# An antibody Fv against the cation transport regulator ChaB

The target is the bacterial cation transport regulator ChaB: MSYQSNRELPESVRDRLSETAQHFYRVAFNSAIQWYGEETKAHQIAWSAVRNQAVSLNSAIVEVL

The starting Fv, numbered sequentially along each chain: VH: QVQLVQSGAEVKKPGSSVKVSCKASGGTLSNDPISWVRQAPGQGLEWMGWILPSEDLTNYAQKFQGRVIITADESSNTAYMELNSLKSEDTAVYYCAKHTGVYDEVTGTSTRKLITIWGQGTMVTVSS VL: DIVLTQTPLSLPVSLGDQASISCRSSQSVDPDNDFTDFHWYLQKPGQSPKLLIYKISNRFSGVPDRFSGSGSGTDFTLKISRVEAEDLGVYFCSQDVFFTSTTFGAGTKLELK

In silico complex, binder last:
């Protein structure tokens, strides 16, 4: 239920995020899945975490829609 | 019970750097985020960033991006915060703080991790 | 960034008074996304801060039942039904964004008149 490398992430995630953002996403997802045990929720939370990080870093992370 | 013990007070000149240590005992730093939070004299708490030691993953508050470096050494069970290009307004007590879940015995569940354990603080004085 | 605005910044009381401290967040705690949490900390003179209330209304272990937290959206309140001498100090509200950041309010100093 967890991702051990960026290559294991879904293509939809990998295509939208830089390597650094993918790493942040993956760790956030793995943390969320431990709490909720539900992949859809964990993906939602991981996306929210990445978007909040991008705003915090003044768009240092690759822009994603 | 986990305790966080920080390095001693420091007096620094403007333009220099400081590195504060935070050693855990009674538990490990492993999979829990460690935050650094500072408090200027008579002021409130200001979150600086965290590190997740097992992933060597950091996240810094925007105000400190480029000046702060947070690291951890799992083998010594110690986290570090380095603040560069010190100014007089960096005079503060610097806390390390560990995030943990809070277990609710009634529901049998734990919360998401939040700051629950604080170090004793390290006074850093920046004066010319 | 989230900004937490506490009012009042100083709250003079007599022992036995009811006290109420407010905190307003610039970012709503959104129950549908479940990625932000709101807490209260107490810092007694000369001590490190300590967790008091977590997830809006839950008292941390050892916190007396005269403390209660409430609120939703952007507005949160900490109440003390009868202030005791051990309650004096600075109260901070805090908001976490999951795996991103922690923010603190400026603090409310609860002090004797």
């Amino acid at each position: 239920m967890s991702y051990q490398s960026n290559r294991e992430l879904p293509e939809s995630v990998r295509d939208r995020l830089s390597e650094t953002a993918q790493h942040f996403y993956r760790v956030a997802f793995n943390s969320a899945i431990q709490w909720y045990g539900e992949e859809t929720k964990a993906h939602q939370i991981a996306w929210s975490a990445v978007r909040n990080q991008a705003v915090s870093l003044n768009s240092a992370i690759v822009e994603v829609l | 019970q986990v305790q966080l013990v920080q390095s001693g007070a420091e007096v620094k000149k403007p333009g220099s750097s400081v590195k504060v240590s935070c050693k855990a005992s009674g538990g490990t730093l492993s999979n829990d985020p460690i935050s650094w939070v500072r408090q200027a004299p008579g002021q409130g708490l200001e979150w600086m960033g965290w590190i997740l030691p097992s992933e060597d993953l950091t996240n810094y508050a925007q105000k400190f991006q480029g000046r702060v470096i947070i690291t951890a050494d799992e083998s010594s069970n110690t986290a570090y915060m380095e603040l560069n290009s010190l100014k007089s307004e960096d005079t503060a007590v610097y806390y390390c703080a560990k995030h943990t879940g809070v277990y609710d015995e009634v529901t049998g569940t734990s919360t998401r991790k939040l700051i629950t354990i604080w170090g004793q603080g390290t006074m850093v004085t920046v004066s010319s | 960034d989230i900004v937490l605005t506490q009012t009042p910044l100083s709250l003079p009381v007599s022992l036995g008074d009811q006290a109420s401290i407010s905190c307003r967040s610039s970012q709503s705690v959104d129950p549908d996304n479940d990625f932000t949490d709101f807490h209260w900390y107490l810092q007694k003179p000369g001590q490190s801060p300590k967790l008091l209330i977590y997830k809006i209304s839950n008292r941390f272990s050892g916190v007396p039942d005269r403390f209660s937290g409430s609120g939703s959206g952007t507005d949160f309140t900490l109440k003390i039904s009868r202030v005791e001498a051990e309650d004096l100090g600075v109260y901070f509200c805090s908001q976490d964004v999951f795996f991103t950041s922690t923010t603190f309010g400026a603090g409310t100093k609860l002090e004797l008149k």

Nothing here was measured in a laboratory: the structures are predicted, and every effect is judged by a computed score of the interface.

## VH R112A + VL F98W

The mutant VH R112A + VL F98W underperforms the starting design in silico. It cuts a long, positively charged side chain in CDR-H3 down to a methyl group and enlarges an aromatic ring in CDR-L3. Neither design has a reliable placement on ChaB, so there are no contacts to explain the decline. The starting design remains the current lead.

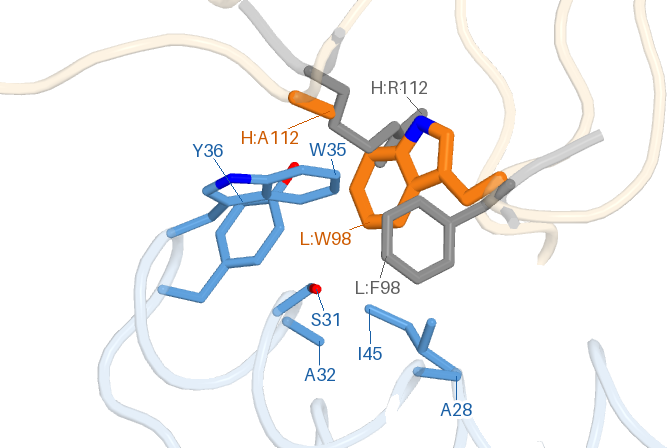
VH R112A + VL F98W near target Ser31, Trp35 and Tyr36, with old side chains in gray, new ones in orange and target residues in blue. Throughout, dashed lines are the polar contacts of just the one model drawn; the discussion ignores those that don't recur across predictions.

## VH L52W + VH L57M

VH L52W + VH L57M is inferior by the score. Both edits keep CDR-H2 hydrophobic, one with a bulky indole and the other with a flexible thioether. The docking is still uncertain, which leaves the cause open, and neither edit is kept.

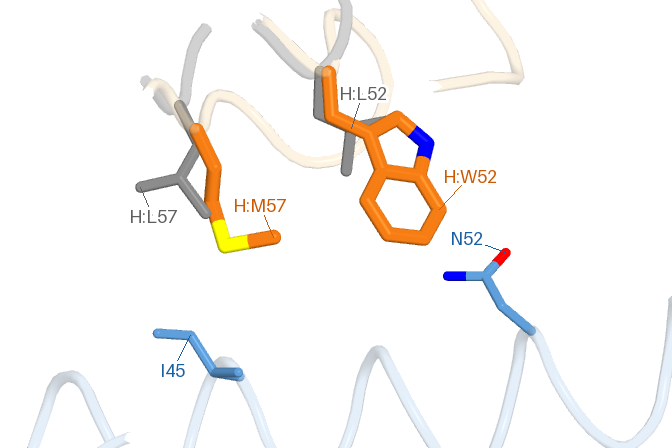
VH L52W + VH L57M with target Ile45 and Asn52, the old binder overlaid on the new pose.

## VH E55D + VL F99L

Combining VH E55D + VL F99L is predicted to be harmful. The acidic side chain in CDR-H2 loses a methylene group, while an aromatic ring in CDR-L3 gives way to a smaller, branched side chain. Again no dependable complex emerges from which to read a reason, and the pair is dropped.

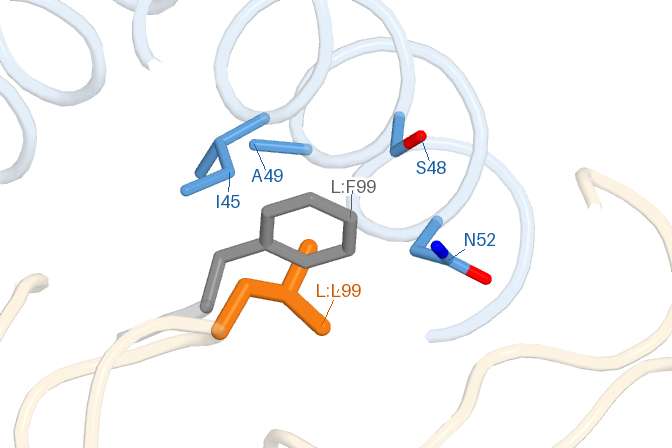
VL F99L with target Ile45, Ser48, Ala49 and Asn52, the old binder overlaid on the new pose.

## VH L52V + VH E55L

The mutant VH L52V + VH E55L also underperforms in silico. It shortens one hydrophobic side chain in CDR-H2 and replaces a nearby carboxylate with a hydrocarbon. With the pose unresolved before and after, the loss cannot be traced to any contact. The starting design stays in place.

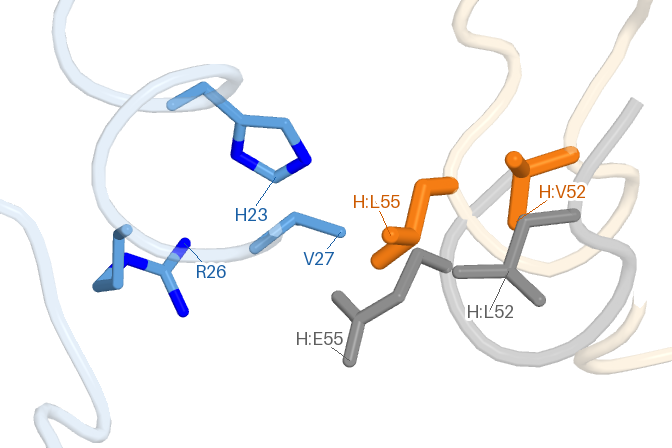
VH L52V + VH E55L near target His23, Arg26 and Val27.

## VH R112P + VL D37Y

VH R112P + VL D37Y outperforms the starting design in silico, and the Fv now takes up a credible position on ChaB. In CDR-H3, VH Pro112 rests against target Trp35. In CDR-L1, VL Tyr37 forms a hydrogen bond with target Tyr36.

Both substitutions plausibly suit these neighboring aromatic residues on a target helix. Proline restricts a loop's backbone and offers a ring that sits well against an indole, while tyrosine carries a hydrogen-bonding group farther out than aspartate can. The edits arrive together, so neither can claim the gain alone. This mutant becomes the current lead.

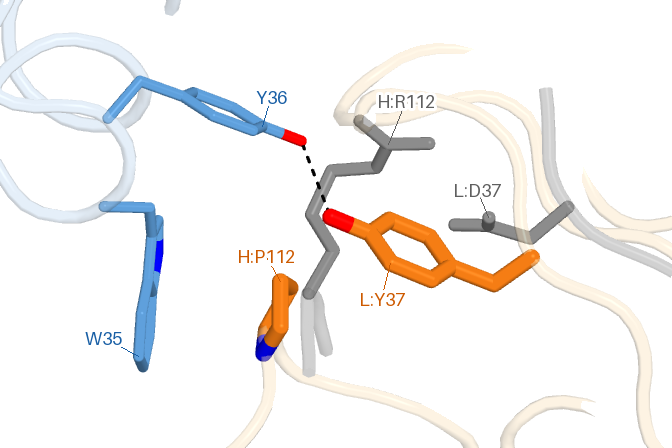
VH R112P + VL D37Y beside target Trp35 and Tyr36.

## VH L52I + VH G101P

By the score, VH L52I + VH G101P is superior to the current lead. VH position 52 only grazes target Val27, whether it holds leucine or isoleucine. The more visible change is in CDR-H3, where VH Gly101 has no stable contact and its replacement, Pro101, lies against target Trp35.

Other contacts appear as well. VH Lys113 meets target Trp35, VH Leu57 reaches target His23, and VH Asn59 hydrogen-bonds to target Gln53. Exchanging flexible glycine for proline may help organize the loop around the indole, although the isoleucine could also contribute. Both edits are carried forward.

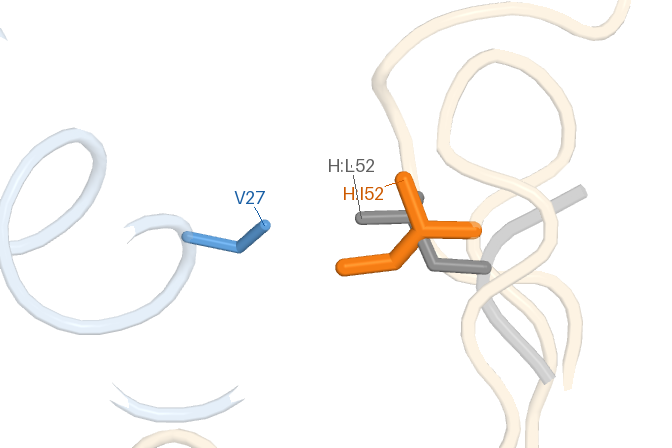
VH L52I next to target Val27.

## VH E55I + VL F99Y

VH E55I + VL F99Y is predicted to be very harmful, and the complex loses its defined pose. In the current lead, VH Glu55 hydrogen-bonds to target His23 and leans on target Val27. VL Phe99 covers a largely nonpolar stretch of helix formed by target Phe24, Val27, Ala28 and Ser31.

Isoleucine cannot make the side-chain hydrogen bond, and tyrosine brings a hydroxyl to a patch that may have neither room nor a partner for it. Either could account for the result, and both are discarded.

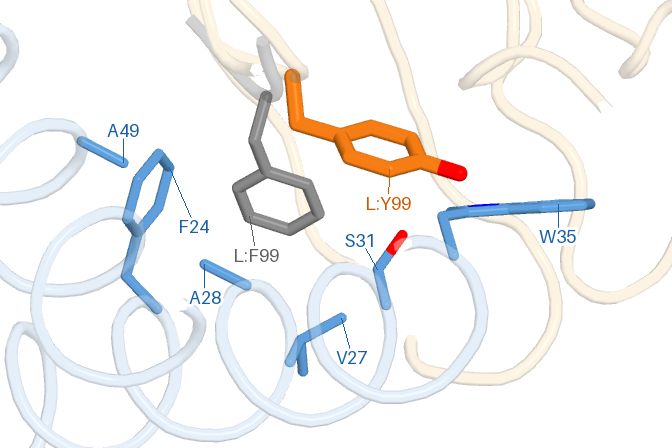
VL F99Y with target Phe24, Val27, Ala28 and Ser31, the mutant overlaid on the earlier design's pose.

## VL V97R + VL F98Y

The CDR-L3 mutant VL V97R + VL F98Y underperforms by a wide margin in silico and no longer docks reliably. In the current lead, VL Val97 only brushes target Asn52, but VL Phe98 nestles among target Ser31, Ala32, Trp35 and Ile45.

Such surroundings appear well matched to a plain phenyl ring, and an added hydroxyl may be hard to accommodate. A long, charged arginine next door could equally disturb the loop. The current lead is unchanged.

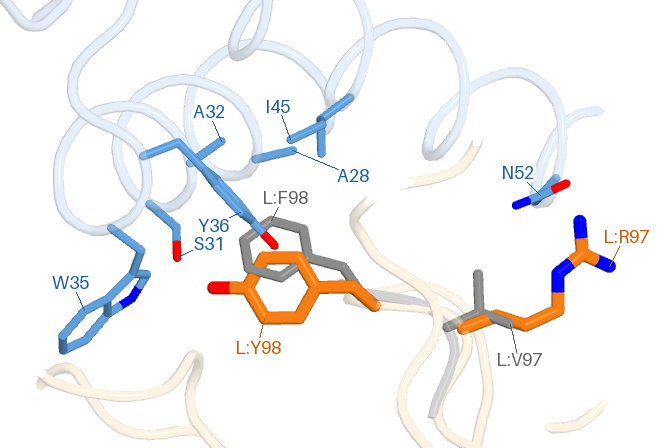
VL V97R + VL F98Y with target Ser31, Ala32, Trp35, Ile45 and Asn52, the mutant overlaid on the earlier design's pose.

## VH T58D + VL D34P

VH T58D + VL D34P is far inferior by the score, leaving no trustworthy pose. VH Thr58 has only a glancing contact with target Phe24 in the current lead. VL Asp34, in CDR-L1, is more deeply involved: it lies against target Lys41, forms a salt bridge with it, and makes a backbone hydrogen bond with target Tyr36.

Proline removes the negative charge and constrains the backbone, so it may undo both polar interactions. That is the readier explanation, though a new carboxylate near target Phe24 could also be costly. Neither edit is kept.

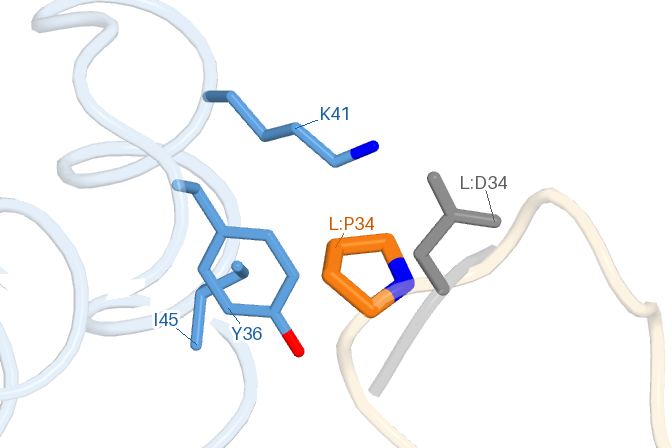
VL D34P with target Tyr36, Lys41 and Ile45, the mutant overlaid on the earlier design's pose.

## VH P112R + VH K113P

VH P112R + VH K113P is predicted to be harmless, scoring about level with the current lead. The pair restores the original arginine and moves the proline one place along CDR-H3. VH Pro112 by now only skims target Trp35 and Tyr36, whereas Arg112 lies against Trp35. VH position 113 touches that same tryptophan as either lysine or proline.

On the light chain, VL Asp34 loses its salt bridge to target Lys41, VL Tyr37 its hydrogen bond to target Tyr36, and VL Phe98 its contact with target Trp35. The contacts do not explain why these losses cost so little. With no gain, the current lead stays.

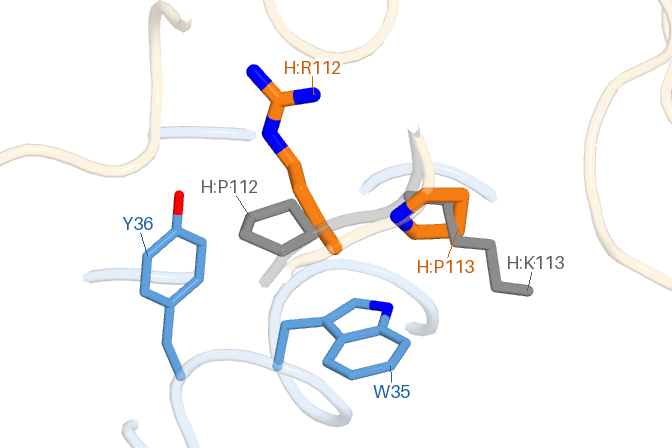
VH P112R + VH K113P beside target Trp35 and Tyr36.

## VH E55Y + VL F35L

In silico, VH E55Y + VL F35L underperforms severely, and the placement on ChaB becomes uncertain. The first edit puts a large, neutral ring where VH Glu55 hydrogen-bonds to target His23 and contacts target Val27. The second shrinks VL Phe35, a CDR-L1 residue that rests on target Ile45 and Ser48.

Every mutant so far that replaces VH Glu55 has fared worse, which suggests that both its reach and its carboxylate matter. Each has carried a second edit, however, so this remains an inference. The pair is set aside.

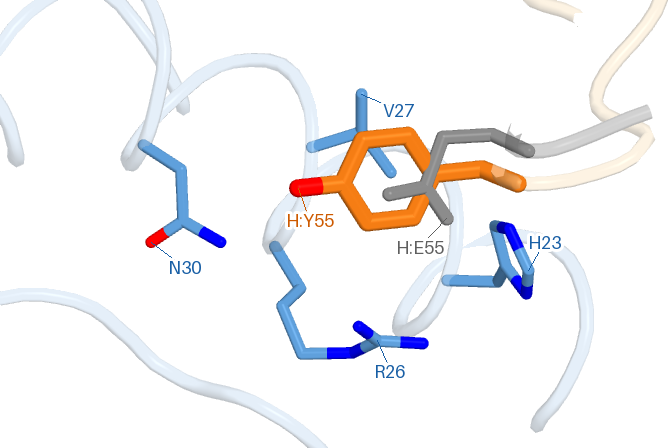
VH E55Y near target His23, Arg26, Val27 and Asn30.

## VH N59Y + VL F35L

VH N59Y + VL F35L is inferior by the score, though the pose survives. In CDR-H2, VH Asn59 contacts target Phe24 and Gln53 and hydrogen-bonds to the latter. Tyr59 keeps only the packing against target Gln53, and VH Leu57 slips away from target His23. A compact amide seems to fit here better than a bulky ring.

VL Leu35 still contacts target Ile45 and Ser48, as phenylalanine does. Since VL F35L is compatible with a defined pose here, VH E55Y looks the likelier cause of the previous mutant's collapse. Neither of the present edits is adopted.

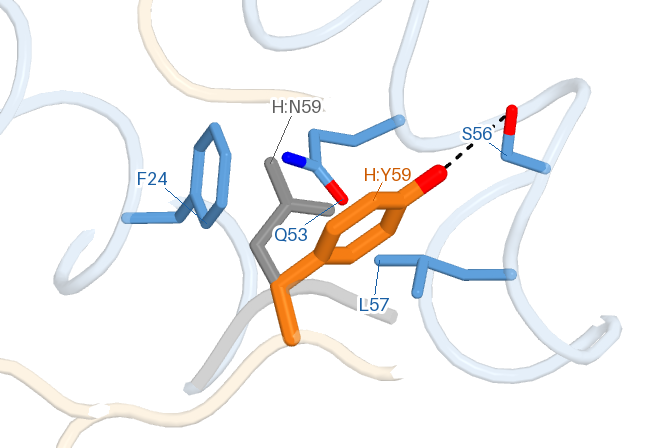
VH N59Y with target Phe24, Gln53, Ser56 and Leu57.

## VL F99Y + VL T100V

The prediction for VL F99Y + VL T100V is strongly harmful, with no convincing complex remaining. In the current lead, VL Thr100 sits against target Asn52 and Gln53 and makes a backbone hydrogen bond with Gln53. Valine is similar in shape but offers these polar neighbors a methyl group in place of a hydroxyl.

Tyrosine again replaces VL Phe99 over target Phe24, Val27, Ala28 and Ser31. Both mutants containing VL F99Y lose the pose, which casts suspicion on the added hydroxyl without isolating it. The current lead stands.

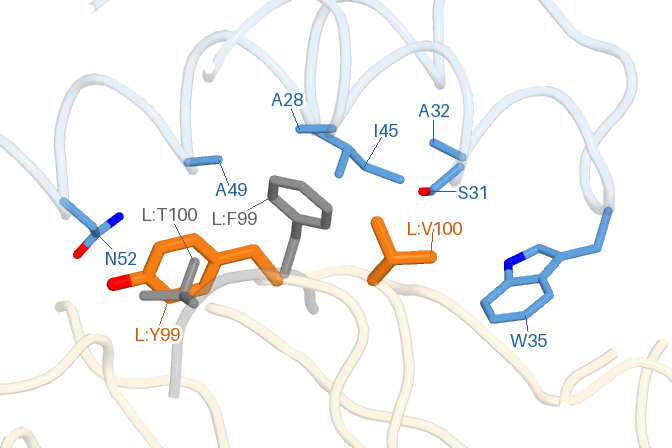
VL F99Y + VL T100V with target Ala28, Ser31, Ala49 and Asn52.

## VH I34L + VH K113P

VH I34L + VH K113P outperforms the current lead in silico. VH position 34, in CDR-H1, makes no lasting contact with ChaB as either isoleucine or leucine. VH Pro113 lies against target Trp35, as lysine does, while VL Phe35 loses touch with target Ser48.

The contacts therefore do not account for the gain. Consecutive prolines at VH positions 112 and 113 may stiffen CDR-H3 in a useful shape, or the leucine may adjust packing within the antibody. VH K113P was part of a neutral pair when Arg112 accompanied it, so its effect may depend on its neighbor. Both edits join the current lead.

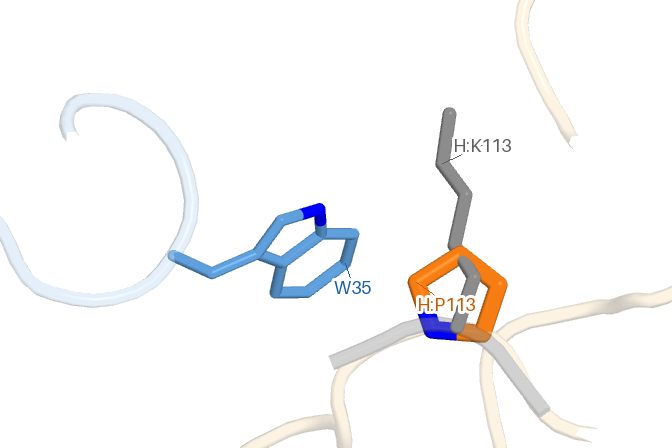
VH K113P against target Trp35.

## VL Y37K + VL F98D

VL Y37K + VL F98D is markedly inferior by the score. VL Lys37 preserves the hydrogen bond that tyrosine makes with target Tyr36. VL Asp98 also hydrogen-bonds to that residue, but it gives up the packing of Phe98 against target Ser31, Ala32, Trp35, Tyr36 and Ile45.

VL Phe99 shifts toward target Ala32 and Trp35, abandoning target Phe24 and Val27, and VH Pro112 gains a contact with target Tyr36. The likely lesson is that a new hydrogen bond does not repay the loss of a well-seated aromatic ring, although the lysine may share the blame. Both edits are rejected.

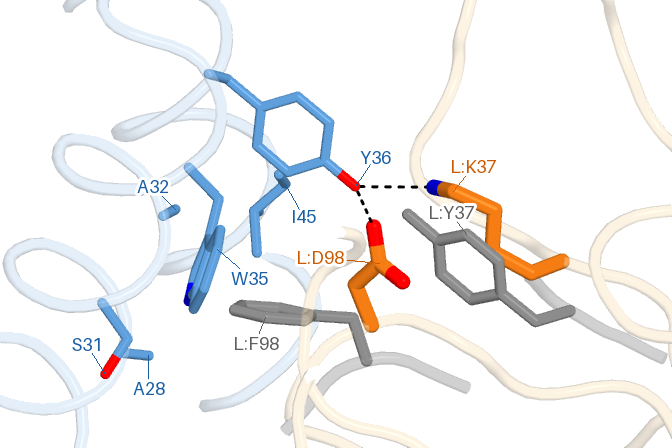
VL Y37K + VL F98D with target Ser31, Ala32, Trp35, Tyr36 and Ile45.

## The resulting design

The best design overall carries VH I34L + VH L52I + VH G101P + VH R112P + VH K113P + VL D37Y. It is far superior to the starting Fv by the score, and its interface is predicted with moderate confidence.

Its sequence is: VH: QVQLVQSGAEVKKPGSSVKVSCKASGGTLSNDPLSWVRQAPGQGLEWMGWIIPSEDLTNYAQKFQGRVIITADESSNTAYMELNSLKSEDTAVYYCAKHTPVYDEVTGTSTPPLITIWGQGTMVTVSS VL: DIVLTQTPLSLPVSLGDQASISCRSSQSVDPDNDFTYFHWYLQKPGQSPKLLIYKISNRFSGVPDRFSGSGSGTDFTLKISRVEAEDLGVYFCSQDVFFTSTTFGAGTKLELK

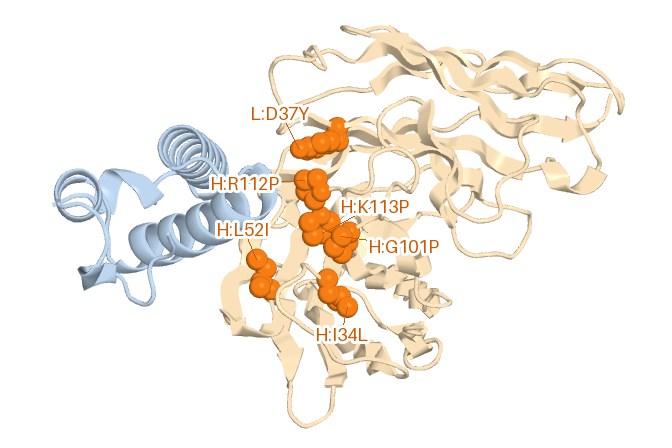
The whole final complex, with ChaB in pale blue, the Fv in pale orange and the side chains that differ from the start as orange spheres.

## What ChaB asks of a binder

The predictions favor nonpolar rings against the target's helices. VL Phe98 occupies the patch around target Ala32, Trp35, Tyr36 and Ile45, and VL Phe99 covers target Phe24, Val27, Ala28 and Ala49. Prolines at VH positions 101, 112 and 113 gather with VH Ser110 around target Trp35. VH Trp50 and Leu57 add hydrophobic contact with target Phe24, as VL Phe35 does with target Ile45.

Around this core, the models favor well-placed polar groups: an acid at VL 34 for target Lys41, a tyrosine at VL 37 for target Tyr36, and a glutamate at VH 55 for target His23. Compact polar residues appear to suit VH 59, by target Phe24, and VL 100, by target Asn52.

Because all the edits come in pairs, single-position preferences remain inferences. Within that limit, the predictions argue against adding a hydroxyl, a charge or a different-sized side chain at the CDR-L3 phenylalanines, replacing VH Glu55, putting proline at VL 34, or placing a bulky ring at VH 59.